# Exploring a minibinder's interface with a bacterial nucleotidyl transferase domain

A phenylalanine on one of the target's helices sits amid the binding site, with aliphatic side chains, a strand and several arginines nearby. The target is a bacterial polymerase nucleotidyl transferase domain-containing protein, and the binder is a helical minibinder of 91 residues. All structures and outcomes here are computed predictions, and none is backed by experiment.

Target sequence: MRKKSRAEPVTLEKESVKNLLRTLMPELRRIYRVRSLALFGSVVRGEARARSDIDLLVEFEDADFPVSLLEFISLRNFLSDKLGRRVDLVEKQTLRPTLRERILREAESI

Starting binder: MEEKVKELLLEVARVLITALERVDEAVVESTASKVGQDVEFWKEQSPRLADFARELKAIVFFGDRTVGRDDRGYRDALEKAKSFLRRLERA

The binder's first helix lies against the target helix bearing Leu69, Phe72, Ile73 and Arg76. Its second helix runs from the target's Arg96, across the strand holding Val90 and Glu91, to the loop from Pro66 to Ser68. Each variant makes one replacement in the reference, the best design so far, and is compared with it.

## The first helix's opening turn

The first variant changes Lys4 to Asn, at a position with no stable contact with the target. For this variant, the predicted strength of binding persists. Asn4 finds no lasting partner either, which probably explains the indifference. The starting design remains the reference.

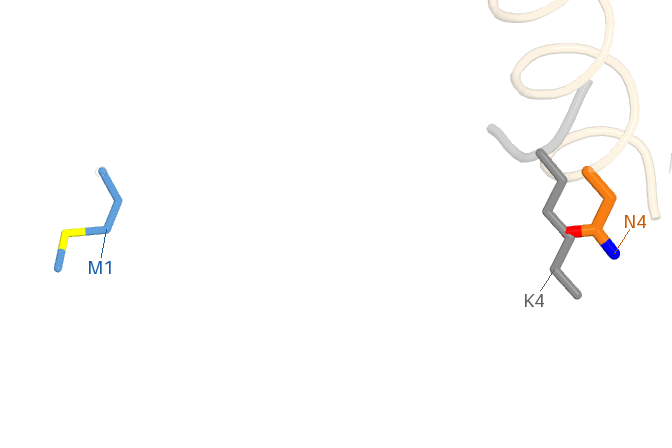
Lys4 to Asn, with the old side chain in gray, the new one in orange and the target's Met1 in blue. Here and below, any dashes link polar atoms that lie close in one sampled model; the text goes by what most predictions agree on, which may be fewer bonds.

## Along the second helix

The binder's Asp38 rests against the target's Ser68 and Leu69 and hydrogen bonds to the Leu69 backbone. If the replacement Asp38 to Leu were made, binding would probably be severely compromised. The variant cannot be placed on the target with confidence. Leucine's side chain forms no hydrogen bonds, so a likely cause is the loss of that backbone link.

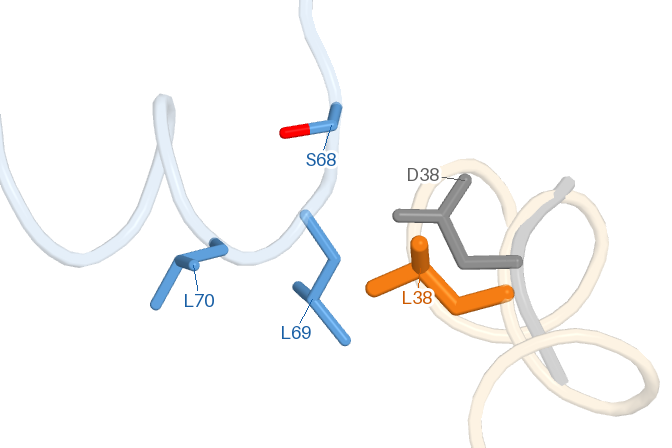
Asp38 to Leu, overlaid on the reference pose beside the target's Ser68, Leu69 and Leu70.

Lys34 to Tyr alters a residue with several roles: it hydrogen bonds to the target's Val67 backbone, lies against Leu69 and Phe72, and forms a salt bridge with Glu91. With this replacement, the binder likely ranks below the reference. In a changed pose, Tyr34 keeps the hydrogen bond and touches Ser68, Leu69 and Phe72. The missing salt bridge and the bulk of the ring may both contribute.

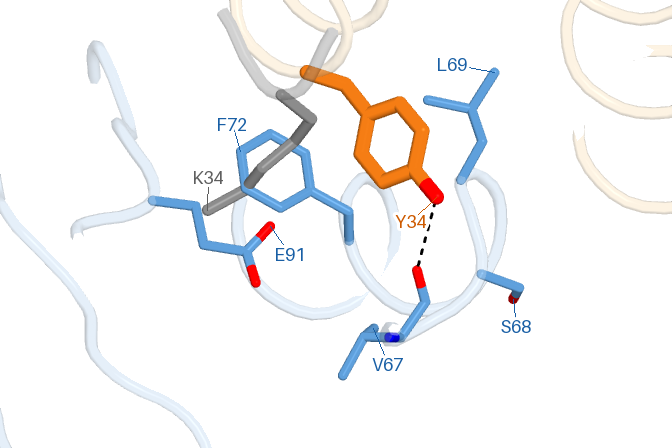
Lys34 to Tyr, with the old binder overlaid on the new pose, among the target's Val67, Leu69, Phe72 and Glu91.

The binder's Glu29 touches the target's Leu95 and Arg96, engaging the arginine through both a salt bridge and a backbone hydrogen bond. Under the Glu29 to Ala variant, the interaction is predicted to be essentially unaffected. Ala29 only grazes the target's Thr94, and the binder's Glu25 loses touch with Leu99. New contacts may compensate: the binder's Ser30 reaches the target's Phe72 and Thr94, and its Asp64 gains a backbone hydrogen bond with Arg96. The reference keeps Glu29.

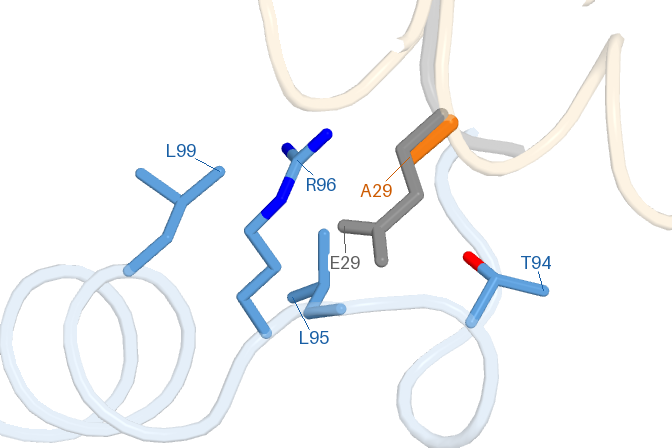
Glu29 to Ala, near the target's Thr94, Leu95, Arg96 and Leu99.

Ala26 to Arg puts a long, charged side chain where a methyl group meets the target's Val90. Probably, this leaves the binder holding the target far less tightly. No reliable binding arrangement emerges, which suggests that this nonpolar spot cannot accommodate arginine's size or charge.

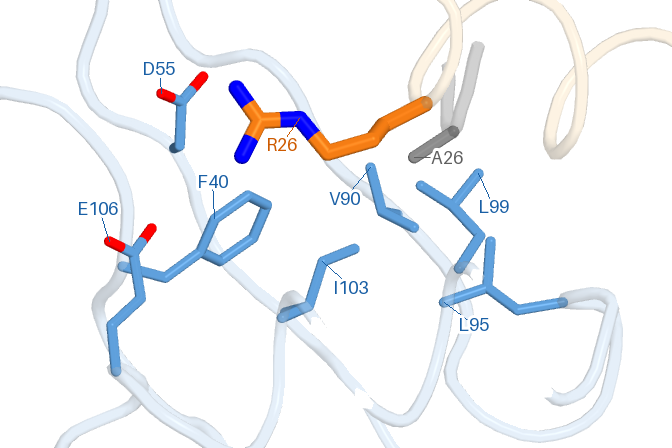
Ala26 to Arg, with target residues including Asp55, Val90, Leu95, Leu99 and Ile103.

Ser30 to Thr adds a methyl group to a residue that hydrogen bonds to the backbone of the target's Glu91. Modeling suggests that the binder gains affinity. Thr30 keeps that bond, adds another to the target's Thr94, and nestles against Phe72, Val90 and Glu91. Elsewhere, the binder's Glu29 now touches Thr94, while its Asp64 loses a salt bridge with Arg96. The methyl plausibly fills a small hydrophobic gap without sacrificing the hydroxyl. This variant becomes the reference.

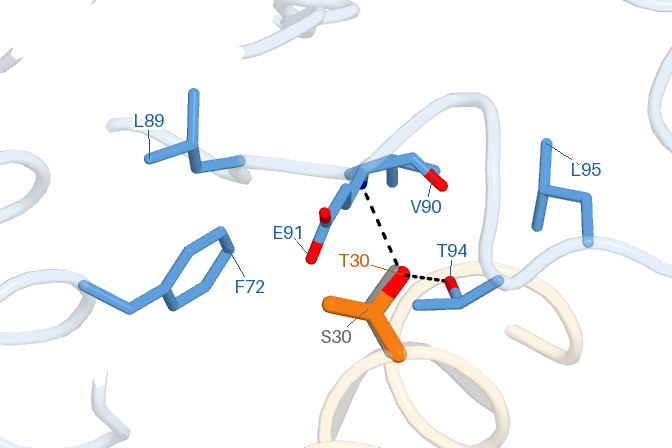
Ser30 to Thr, among the target's Phe72, Val90, Glu91 and Thr94.

## Facing the target's helix

On the binder's first helix, Val15 only brushes the target's Arg76. For the Val15 to Ile variant, the predicted strength of binding grows. Ile15 settles against both Ile73 and Arg76 of the target, so the extra carbon seems to provide reach while preserving the branched, nonpolar shape. Ile15 joins Thr30 in the reference.

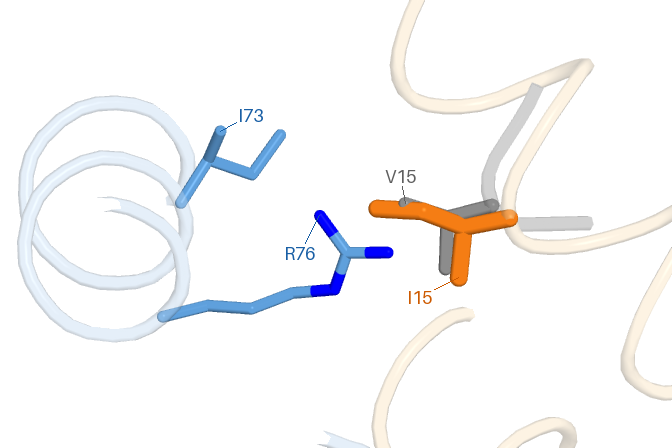
Val15 to Ile, beside the target's Ile73 and Arg76.

Lys34 to Phe returns to the lysine that links the target's Val67, Leu69, Phe72 and Glu91. If this replacement were made, binding would probably be greatly weakened. The pose changes, and Phe34 touches the target's Val67, Ser68, Leu69 and Phe72 with neither a hydrogen bond nor a salt bridge. Tyrosine keeps one of these and costs less against its own reference, suggesting that nonpolar contact alone is insufficient here.

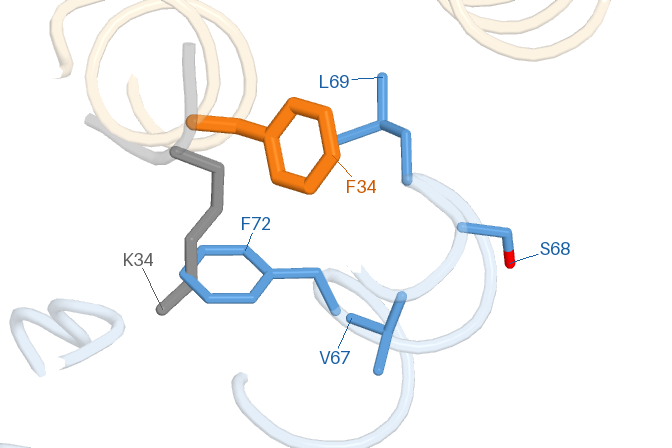
Lys34 to Phe, with the old binder overlaid on the new pose, near the target's Val67, Ser68, Leu69 and Phe72.

## The target's strand and flanking loops

Thr30 to Ser restores the original residue where threonine contacts the target's Phe72 and Val90 and hydrogen bonds to Thr94 and the Glu91 backbone. With serine, the binder likely ranks below the reference. Of those contacts only the Glu91 bond survives, although the binder's Asp64 regains its salt bridge with Arg96. This supports the value of the methyl group, and Thr30 stays.

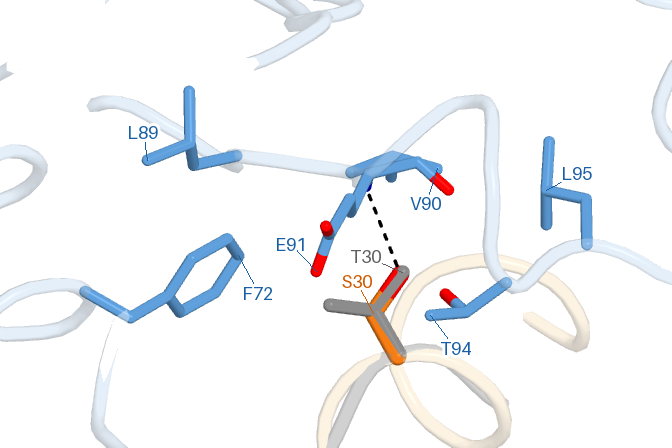
Thr30 to Ser, among the target's Phe72, Val90, Glu91 and Thr94.

The binder's Gln37 leans on the target's Pro66 and hydrogen bonds to the Val67 backbone. Under the Gln37 to Leu variant, the interaction is expected to be strongly disfavored. The prediction yields no dependable pose. Exposed loop backbone generally needs a polar partner when it is covered, which may be why leucine cannot stand in for the amide.

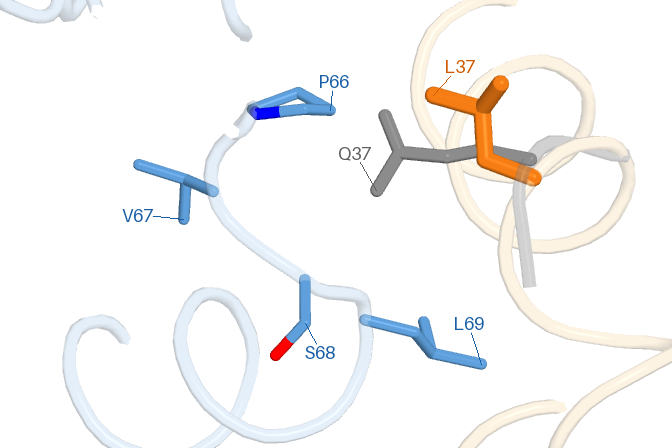
Gln37 to Leu, overlaid on the reference pose along the target's Pro66 through Leu69.

Glu25 to Lys reverses a charge that, in the current reference, forms salt bridges with the target's Arg96 and Arg102. Probably, the binder holds the target about as tightly as before. Lys25 sits near the like-charged Arg102, but the binder's Asp64 picks up a salt bridge with Arg96. That exchange, or screening by water, could soften the cost. The reference retains Glu25.

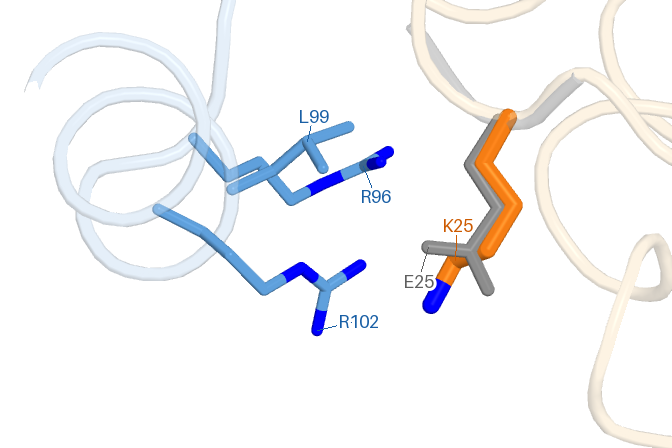
Glu25 to Lys, near the target's Arg96, Leu99 and Arg102.

## Around the target's Leu69

Asp38 to His places a ring where aspartate meets the target's Ser68 and the Leu69 backbone. Modeling suggests that the binder loses much of its affinity. It adopts another pose, with His38 touching the target's Pro66 and hydrogen bonding to Glu91 and Thr94. These new bonds probably reflect displacement, with a larger, mostly neutral side chain unable to hold the original position.

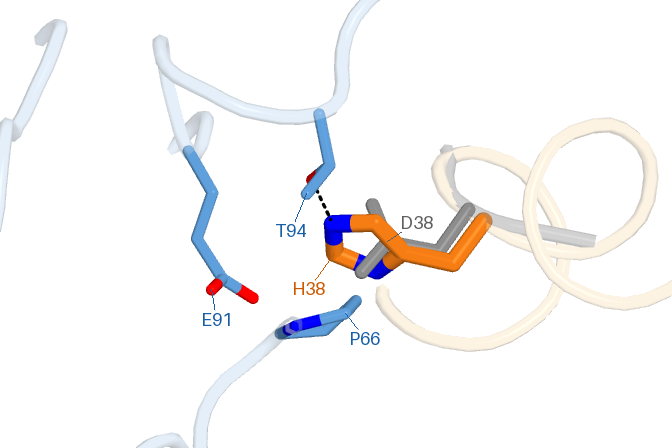
Asp38 to His, with the old binder overlaid on the new pose, near the target's Pro66, Glu91 and Thr94.

The binder's Leu8 sits against the target's Leu69 and Leu70. For the Leu8 to Phe variant, the predicted strength of binding shrinks sharply. The binder lies differently, and Phe8 makes no stable contact with the target. Both side chains are hydrophobic, so the likely problem is shape: a broad, rigid ring may not fit against the two leucines.

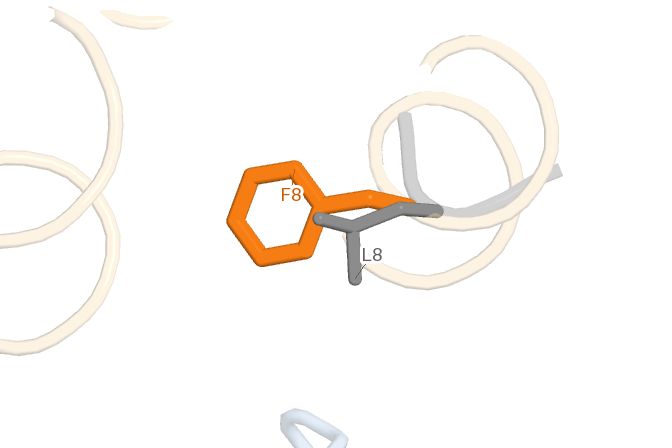
Leu8 to Phe, with the old binder overlaid on the new pose and no target residue close enough to draw.

Asp38 to Glu lengthens the acid beside the target's Ser68 and Leu69 by one carbon. If this replacement were made, binding would probably be compromised. Glu38 preserves both contacts and the backbone hydrogen bond, but the binder's Thr30 parts from Val90 and its Gln37 loses the bond to Val67. The extra length appears to nudge the second helix away from its other partners.

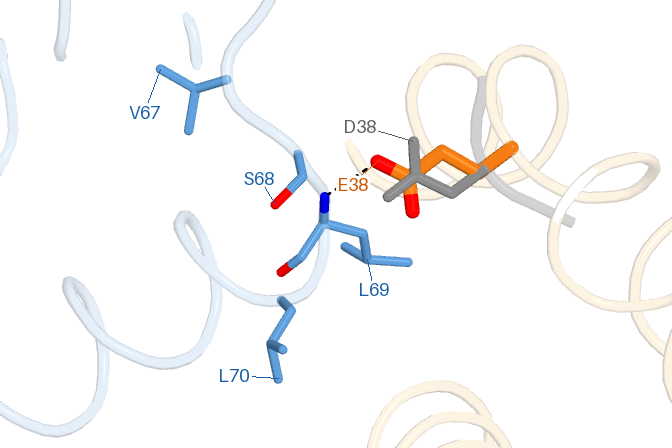
Asp38 to Glu, beside the target's Val67, Ser68, Leu69 and Leu70.

Asp38 to Gln offers a longer, neutral amide in place of the carboxylate at the target's Leu69 backbone. With glutamine, the binder likely ranks far below the reference. The pose shifts, leaving Gln38 against the target's Pro66 and Thr94. Since the similarly sized glutamate does less harm, charge probably matters. Leu69 begins a target helix, where free backbone NH groups commonly welcome a carboxylate. Asp38 stays.

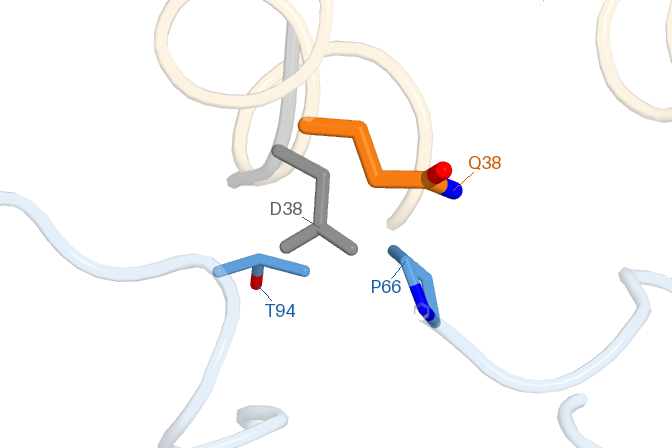
Asp38 to Gln, with the old binder overlaid on the new pose, near the target's Pro66 and Thr94.

## The rim near the target's Arg96

Arg69 to Ile removes a positive charge from a binder loop lying near the target's Arg96. Under this variant, the interaction is predicted to be largely unaffected. Ile69 has no lasting target contact, and the binder's Glu29 loses touch with Leu95. Any repulsion between the arginines was probably mild, and the reference is unchanged.

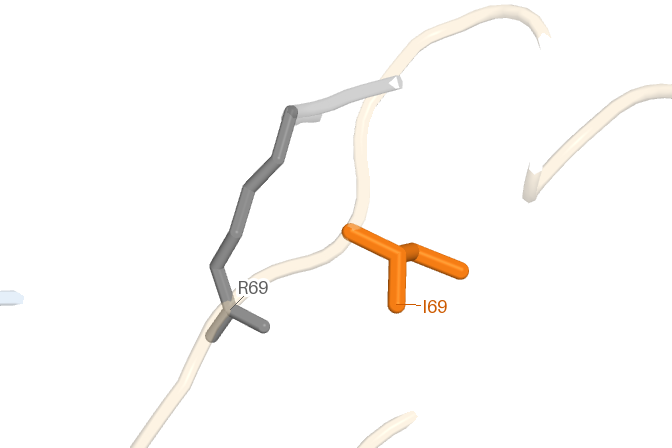
Binder Arg69 to Ile, with the old binder overlaid on the new pose and no target residue close enough to draw.

Asp64 to Ala trims a residue on the binder's third helix that pairs with the target's Arg96 in some designs but has no stable target contact in the reference. Probably, this leaves the binder holding the target more tightly. Ala64 likewise lacks a steady partner, and the binder's Glu29 loses its contact with Leu95, so the contacts do not explain the gain. The replacement is carried forward.

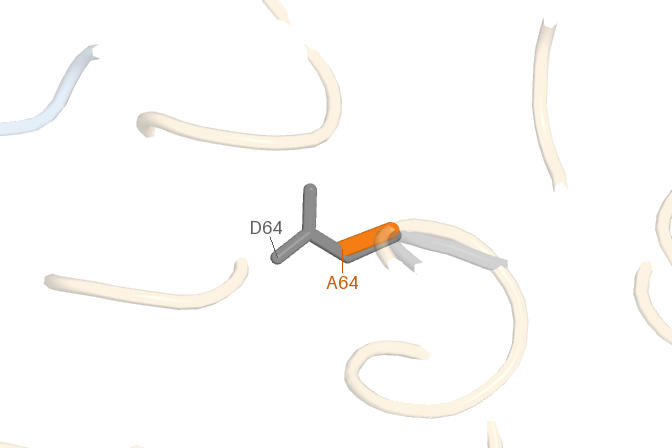
Asp64 to Ala, with no target residue close enough to draw.

## The interface as a whole

The best design combines Ser30 to Thr, Val15 to Ile and Asp64 to Ala. It is predicted to rank far above the starting binder, and its interface is modeled with confidence.

Final binder: MEEKVKELLLEVARILITALERVDEAVVETTASKVGQDVEFWKEQSPRLADFARELKAIVFFGARTVGRDDRGYRDALEKAKSFLRRLERA

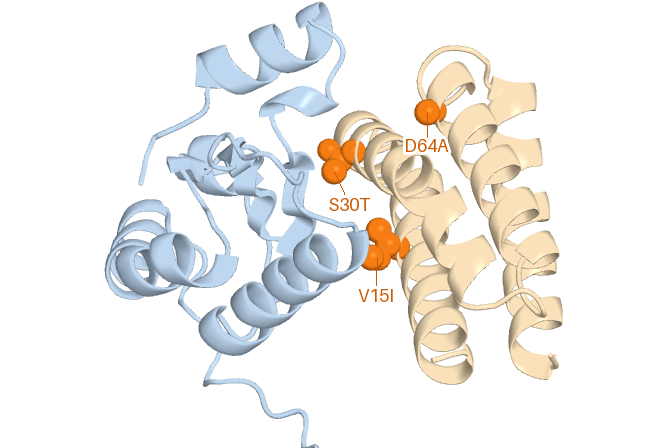
The final complex, with the target in pale blue, the binder in pale orange and the side chains that differ from the start as orange spheres.

The predictions favor a binder whose second helix offers well-matched polar groups to the target backbone from Val67 to Leu69. That means a short acid at binder position 38, a hydrogen-bonding amide at 37, and at 34 a lysine that also reaches the target's Glu91. They also favor closely fitted packing: Thr30 against the target's Phe72 and Val90, Ile15 against Ile73 and Arg76, Leu8 against Leu69 and Leu70, and a small Ala26 over Val90.

Binder positions 4, 25, 29 and 69 tolerate the replacements tried, and alanine is preferred at 64 for reasons that remain unclear. The changes to avoid, by these predictions, are an aromatic ring at 8 or 34, a bulky charged residue at 26, loss of the methyl at 30, leucine at 37, and a longer or uncharged side chain at 38.